Reading a nanobody interface with RraB

The target was RraB, the ribonuclease E inhibitor of Agrobacterium vitis, possibly represented here by a single domain.

Target sequence: MPSLFSAVGNKTIEERTAMAEDYHARLEENAWVLADMKANGVDLSKERIIDFAHVFNNKAAAQSFVDAVVARGLVAEFDLKDSGEYDVIVSLRLKPNLNEITVHESDLGKLARSFHGHADGWGFINDDNVGSH

Starting nanobody (VHH): QVQLQESGGGLVQAGGSLRLTCALSERILSSNTQGWFRQPPGKEREFVASLETSGGTTHYTDSVKGRFTISRDNAENTLYLQMNSLKTEDTAVYYCAALDGRNPISLWYRVYWGQGTQVTVSS

Folding the sequences together gives this model.
């Protein structure tokens, strides 16, 4: 039979490994996304209002997430989707660089999962050419 | 809901060839880019190749350049990876992936992944 210390150690290692694998997966995805944005002429050197999306199956969970985000000094809004799910958008003013995007996405995603939600992507309005015509 | 399904993996001798196929359940409309990643045993998943739907531009990681070819059949909504001159270090689980980007005014990105297909290259 495995010892108590072995079982506890395995759980901790598995949790830390899963968190590291999730962060690296996000980093890999975001590198590809940012490269794609650059290839399509998006100026990545500018500060943007970056929206991080999260989805919840019920209003109470979404509200708990909003409350936690606001307690951290961040801006969050939610709305009811036609699907019956609740969409919570957390907005930050950042340059869209790989490490900052990934840290925020991972941290907010972890917080959303603690309320049984999940991260659902990120983005920003590309207004580089607004007013040039 | 976009679903990706890979096929064509298997066991092959070094120097051999395989063609991987990825069927997408529906067209992804915005700034679409589709690609292949792989996860070698005991290593993190790594980029292999990508194909931009606009203009057909391709990108390859250095270790596969000249040996692998990414292509797409738009009518069948199918992505391919032709793998030639296979080496034992090409052994990995291969994943199809697709970017679902929004239009250039409102950028909202999601990445969809397949379940993976095993490629094993024996010496």
């Amino acid at each position: 039979m495995p010892s108590l210390f072995s079982a506890v150690g395995n759980k901790t290692i598995e949790e830390r490994t899963a968190m590291a694998e999730d962060y690296h997966a996000r980093l890999e995805e975001n590198a590809w996304v940012l490269a794609d944005m650059k290839a399509n002429g998006v100026d990545l050197s500018k500060e943007r209002i970056i929206d991080f999306a999260h989805v919840f199956n019920n209003k109470a969970a979404a509200q708990s997430f909003v409350d936690a985000v606001v307690a951290r000094g961040l801006v969050a809004e939610f709305d009811l989707k036609d699907s019956g799910e609740y969409d919570v958008i957390v907005s930050l003013r950042l340059k869209p660089n790989l490490n900052e995007i990934t840290v925020h996405e991972s941290d907010l995603g972890k917080l959303a999962r603690s309320f049984h939600g999940h991260a659902d992507g990120w983005g920003f309005i590309n207004d580089d050419n607004v007013g040039s015509h | 809901q976009v679903q990706l399904q890979e096929s064509g993996g298997g066991l092959v001798q070094a120097g051999g060839s395989l063609r991987l196929t990825c069927a997408l359940s529906e067209r992804i409309l915005s700034s679409n880019t589709q690609g292949w990643f792989r996860q070698p045993p005991g290593k993190e998943r790594e980029f292999v190749a990508s194909l931009e739907t606009s203009g057909g531009t391709t990108h390859y990681t250095d270790s596969v350049k000249g040996r692998f070819t990414i292509s797409r059949d738009n009518a069948e909504n199918t992505l391919y990876l032709q793998m030639n001159s296979l080496k034992t270090e090409d052994t990995a689980v291969y994943y199809c992936a697709a970017l679902d980007g929004r239009n250039p005014i409102s950028l909202w990105y999601r990445v969809y992944w397949g379940q993976g297909t095993q490629v094993t290259v024996s010496s």

Residues are numbered sequentially along each chain, without an antibody numbering scheme. All structures and effects on binding came from a predictive model, and none was measured.

The starting design lay across a helical face of the target and the neighboring strands. Binder residues T33 (CDR1), S50 (CDR2), F37 (framework) and A97, L99 and V111 (CDR3) surrounded target W32. From the framework, R45 formed a salt bridge with target E28, and W113 hydrogen-bonded to target E29. CDR3 residues I105, L107 and Y109 made backbone hydrogen bonds with target N126, F124 and W122, respectively, while binder W108 rested on the strands. Each trial made one replacement in the nanobody and was compared with the parent, the best design up to that point.

Trial 1. Y109D, in CDR3, was strongly disfavored by the calculation. The tyrosine had lain against target V33 and M37 and hydrogen-bonded to target D36, besides making its backbone bond to W122. With aspartate, no reliable binding arrangement emerged. A short, negative side chain probably suited neither the greasy patch nor the nearby acid.

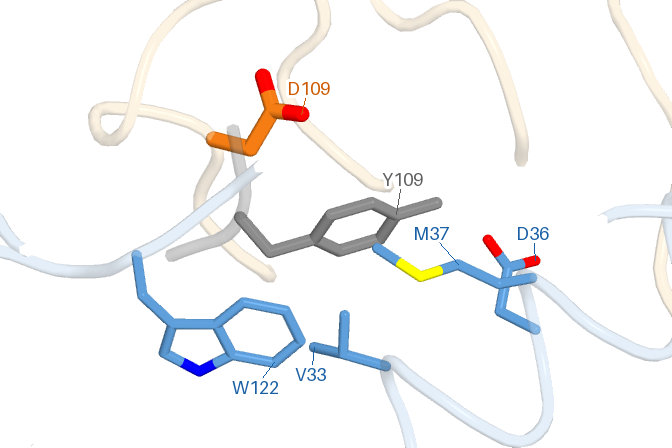
Y109D with target V33, D36, M37 and W122, showing the old side chain in gray, the new one in orange and target residues in blue. The close-ups each come from a single predicted structure, whose polar contacts are dashed; some don't hold up in repeat predictions, and the text doesn't count them.

Trial 2. The calculation was indifferent to R110K, also in CDR3. Arginine had rested against target D120 and formed a salt bridge with it. Lysine kept the bridge without the packing, so the two positive side chains appeared interchangeable. The parent was retained.

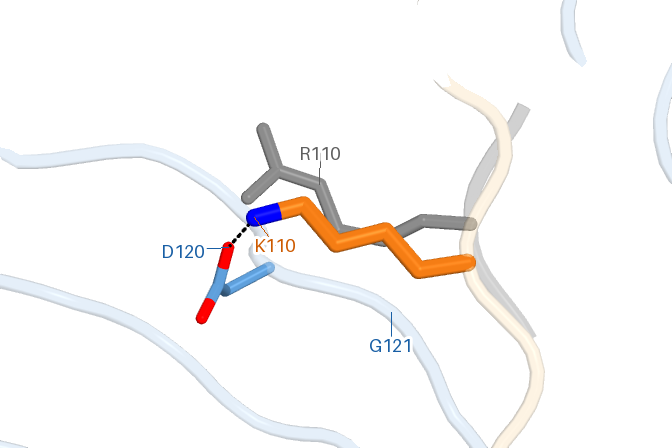
R110K with target D120 and G121.

Trial 3. L99Y was disfavored by a wide margin. This CDR3 leucine had fitted against W32, V33 and D36 on the target helix, whereas the tyrosine variant could not be placed with confidence. The longer, rigid ring may have been too large for the space.

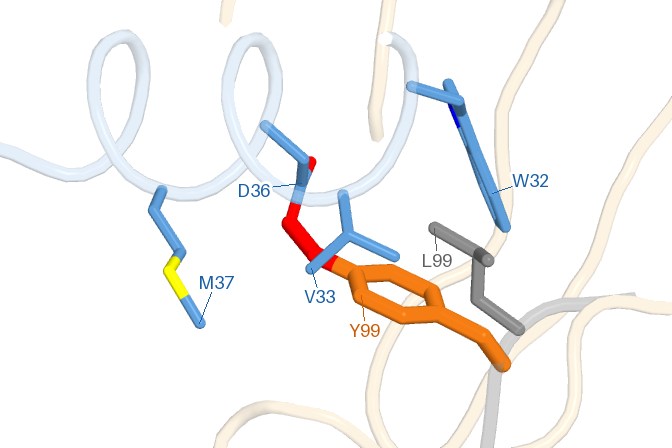
L99Y with target W32, V33, D36 and M37.

Trial 4. The calculation strongly favored R110D, which became the parent. The salt bridge to target D120 disappeared, and the aspartate found no lasting partner. The nanobody shifted, and its W108 gained contact with target G123. Giving up the bridge may have let the loop settle differently, although the contacts alone did not explain so large a gain.

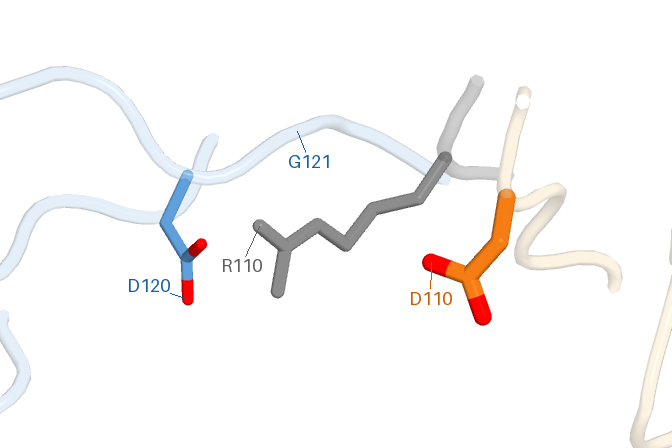
R110D with target D120 and G121.

Trial 5. N32Y, in CDR1, was heavily disfavored. Neither the asparagine nor the tyrosine touched the target consistently, so the contacts offered no explanation. An effect of the bulky ring on the shape of CDR1 was one possibility.

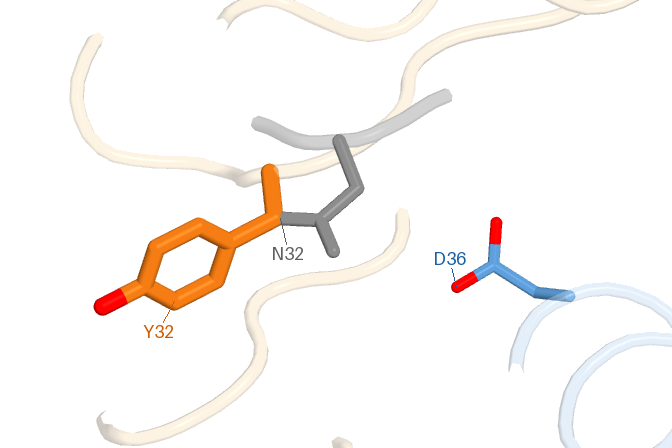
N32Y with target D36.

Trial 6. T33A, the next position in CDR1, made little difference to the calculation and was not kept. Threonine had leaned on target W32 and hydrogen-bonded to target D36, while alanine only grazed W32. Binder N32 picked up a hydrogen bond to D36, which may have compensated for the missing hydroxyl.

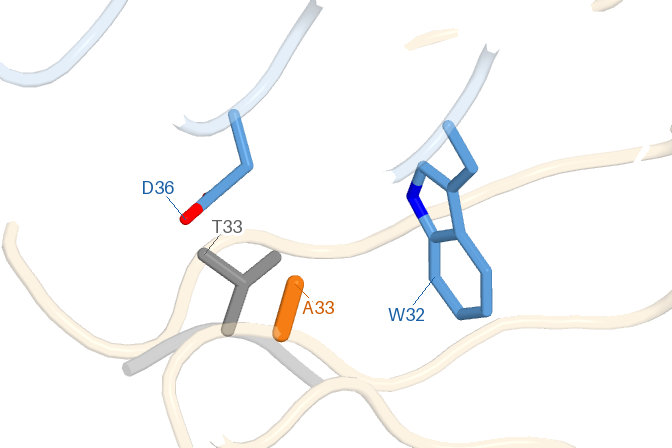
T33A with target W32 and D36.

Trial 7. L99Y, now made in the parent carrying D110, was again strongly disfavored. Leucine still sat against target W32, V33 and D36, and tyrosine again gave no dependable complex. The shift in the nanobody had apparently opened no room for a ring.

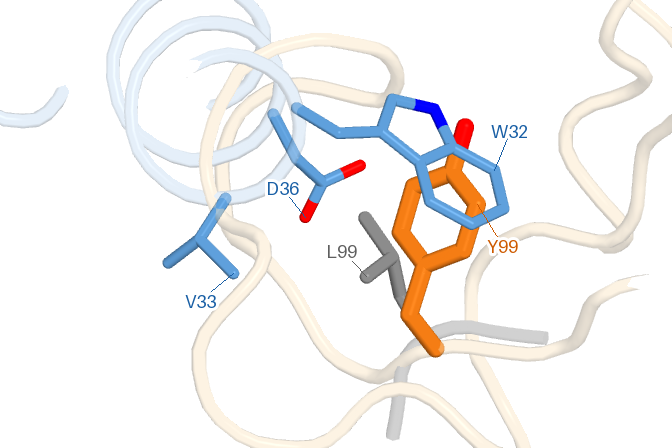
L99Y with target W32, V33 and D36, the variant laid onto the earlier design's pose.

Trial 8. Y109W was sharply disfavored by the calculation. Tyrosine had covered target V33, D36 and M37 and hydrogen-bonded to D36, but the tryptophan variant had no convincing placement. Aromatic character was evidently not enough: the indole is broader and holds its hydrogen-bond donor in a different place.

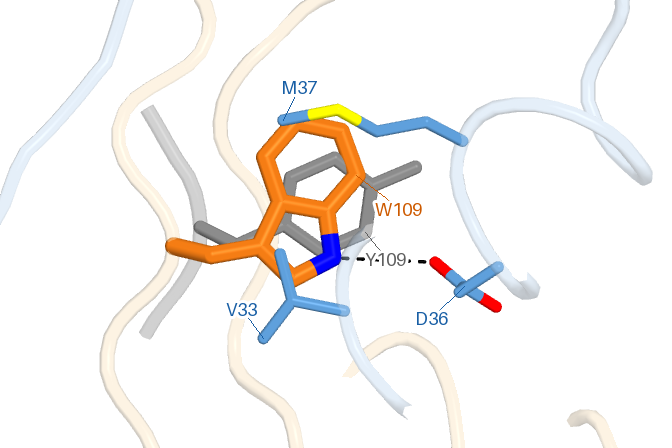
Y109W with target V33, D36 and M37.

Trial 9. S106Y, in CDR3, was favored by the calculation and was carried forward alongside D110. Serine had merely brushed F124 and I125 in a target loop. Tyrosine lay against both and hydrogen-bonded to D51 on a target strand. The gain plausibly came from a ring that covered exposed nonpolar surface while its hydroxyl reached an acid.

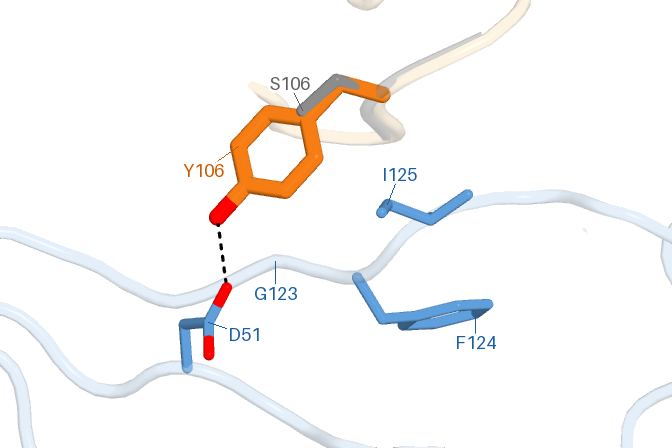
S106Y with target D51, G123, F124 and I125.

Trial 10. V111I, in CDR3, was neither favored nor disfavored, and the parent stayed. Valine had contacted target E29 and W32, whereas isoleucine contacted E29 and V33. Binder R45 also gained a backbone hydrogen bond with target H24. The extra carbon seemed to redistribute contacts without adding a net benefit.

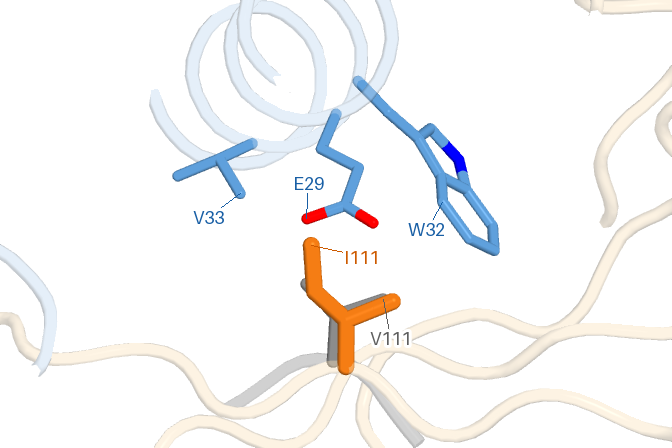
V111I with target E29, W32 and V33.

Trial 11. The calculation strongly disfavored Y109P. Proline still touched target V33 and M37, but lost tyrosine's packing and hydrogen bond with target D36. Nonpolar contact alone thus seemed insufficient. Proline also restricts the backbone and lacks an amide hydrogen, which may have disturbed CDR3.

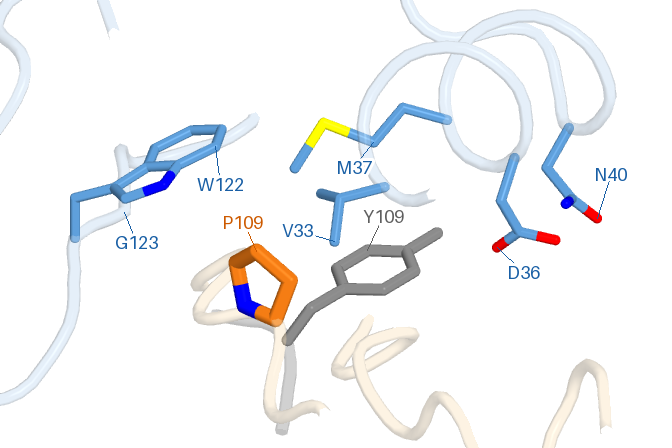
Y109P with target V33, D36, M37, N40, W122 and G123.

Trial 12. N32Q left the calculated outcome essentially unchanged and was not adopted. In this parent, the asparagine hydrogen-bonded to target D36, while the longer glutamine only skimmed it. That bond therefore appeared to contribute little.

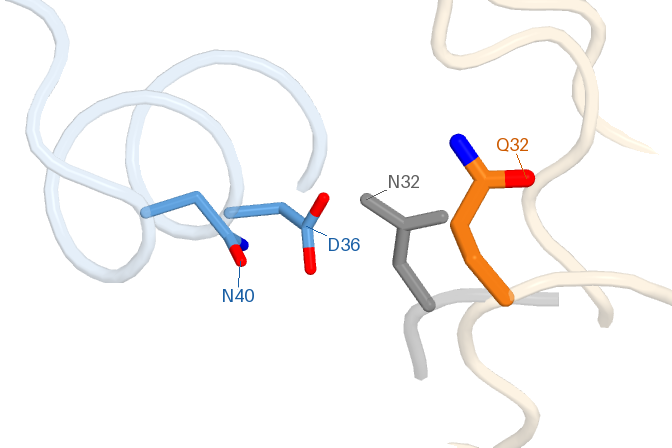
N32Q with target D36 and N40.

Trial 13. Y109K was strongly disfavored. The tyrosine's contacts with target V33, D36 and M37 gave way to a complex too uncertain to interpret. Lysine might in principle have paired with D36, but a flexible, charged chain was probably a poor substitute for a flat ring with a hydroxyl at its tip.

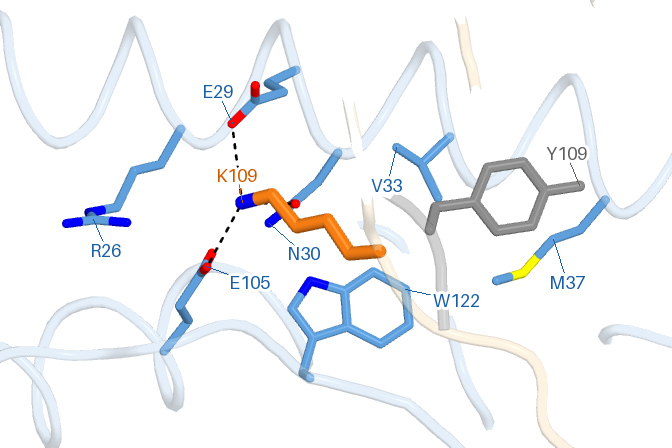
Y109K with target R26, E29, N30, V33, M37, E105 and W122.

Trial 14. With T33W, the calculation heavily disfavored the design. Tryptophan pressed against target D36, but threonine's hydrogen bond to that residue and its contact with target W32 were lost, and the nanobody moved. Since alanine had been tolerated in an earlier parent, excess bulk was a likelier cause than the lost bond.

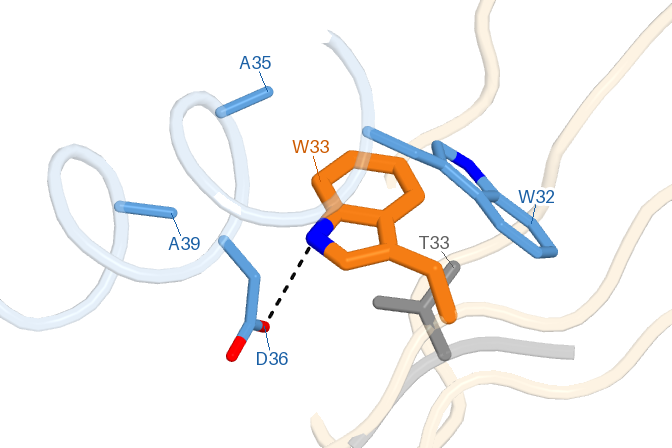
T33W with target W32, A35, D36 and A39.

Trial 15. L99A was disfavored by a large margin. Without leucine against target W32, V33 and D36, the model found no trustworthy arrangement. Alanine probably left the space underfilled. Taken with the tyrosine trials, this suggested a close requirement for size and shape.

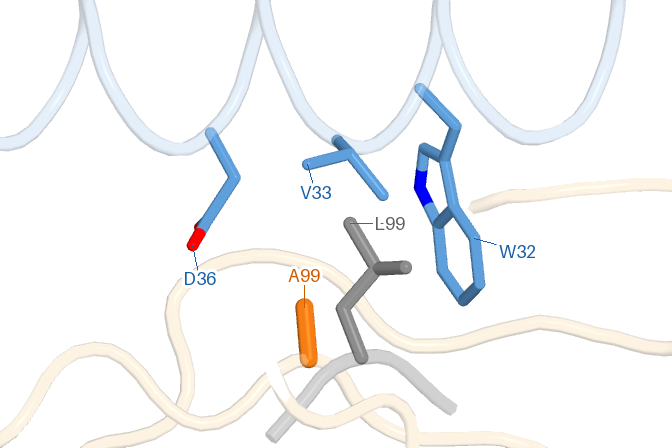
L99A with target W32, V33 and D36.

Trial 16. The calculation disfavored A98Y, in CDR3. Alanine and tyrosine each made only glancing contact with target W32. The ring added bulk without adding interface, but the contacts did not reveal why it did worse.

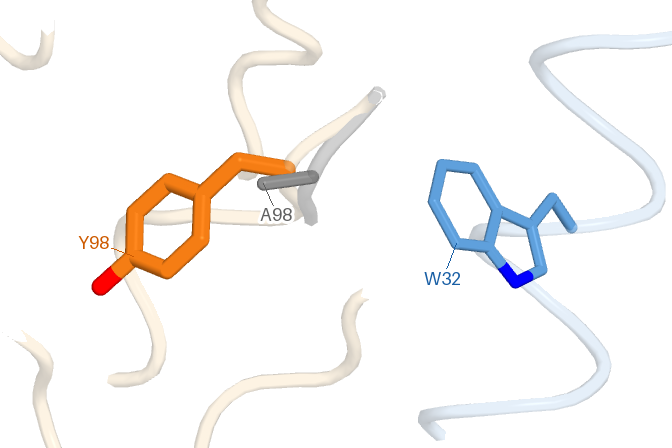
A98Y with target W32.

Trial 17. N32R was disfavored by the calculation. In place of asparagine's hydrogen bond to target D36, arginine formed a salt bridge with D36, hydrogen-bonded to target N40 and lay against both. These attractive-looking contacts did not account for the result. Read alongside tyrosine and glutamine, arginine suggested that large side chains carried a cost at this position.

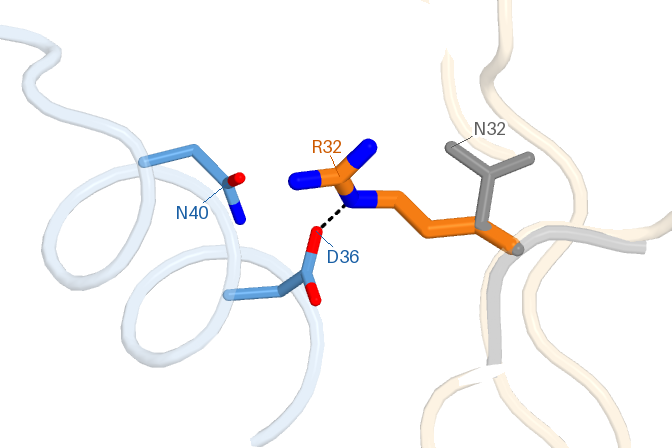
N32R with target D36 and N40, the old binder laid onto the new pose.

Trial 18. I105L, in CDR3, was neutral in the calculation and was not retained. Both residues made the same backbone hydrogen bond with target N126. Because that bond used the main chain, exchanging similar side chains could be expected to matter little.

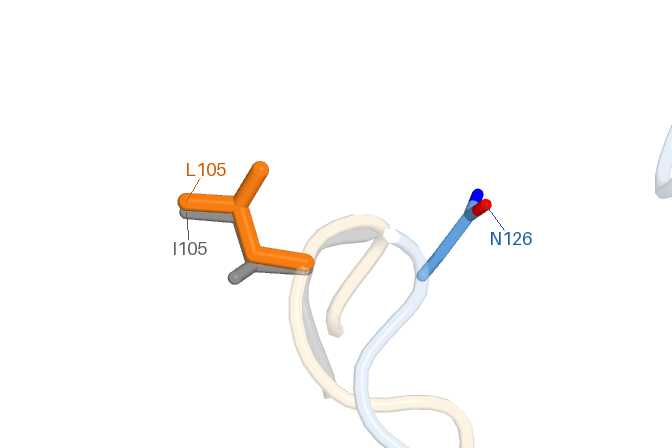
I105L with target N126.

The best design overall was that of trial 9, carrying R110D and S106Y. The calculation strongly favored it over the start, and its interface was predicted with moderate confidence.

Final sequence: QVQLQESGGGLVQAGGSLRLTCALSERILSSNTQGWFRQPPGKEREFVASLETSGGTTHYTDSVKGRFTISRDNAENTLYLQMNSLKTEDTAVYYCAALDGRNPIYLWYDVYWGQGTQVTVSS

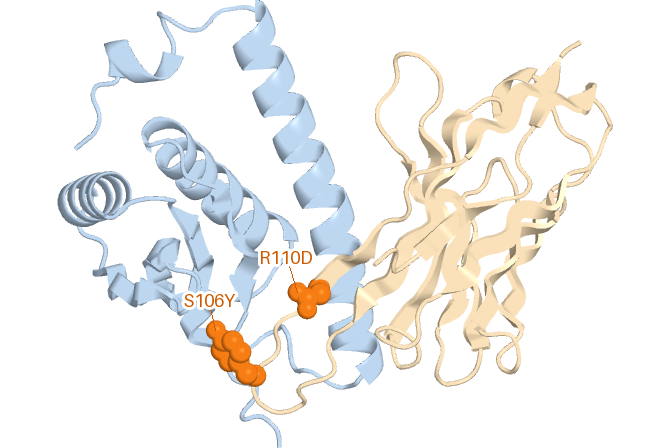
The final complex, with the target in pale blue, the binder in pale orange and side chains that differ from the start as orange spheres.

What the predictions favored against this target was, above all, a close fit to the helix bearing W32, V33, D36 and M37. The binder needed a mid-sized nonpolar side chain at 99, where leucine outdid both alanine and tyrosine. At 109, tyrosine combined packing with a hydrogen bond to target D36, and aspartate, tryptophan, proline and lysine were all strongly disfavored. Small side chains suited binder position 33, a modest amide suited 32, and valine or isoleucine served at 111.

On the target's strands and adjoining loop, the predictions favored tyrosine at binder position 106, spanning target F124, I125 and D51. Binder L107 and W108 also packed in this region, and F37, R45 and W113 met target E28, though none of these was varied. At binder position 110, an aspartate with no steady target contact was preferred to the arginine that paired with target D120.

The predictions argued against bulky residues at binder positions 32, 33 and 98, against disturbing L99 or Y109, and against assuming that a salt bridge to this acidic surface would improve a design.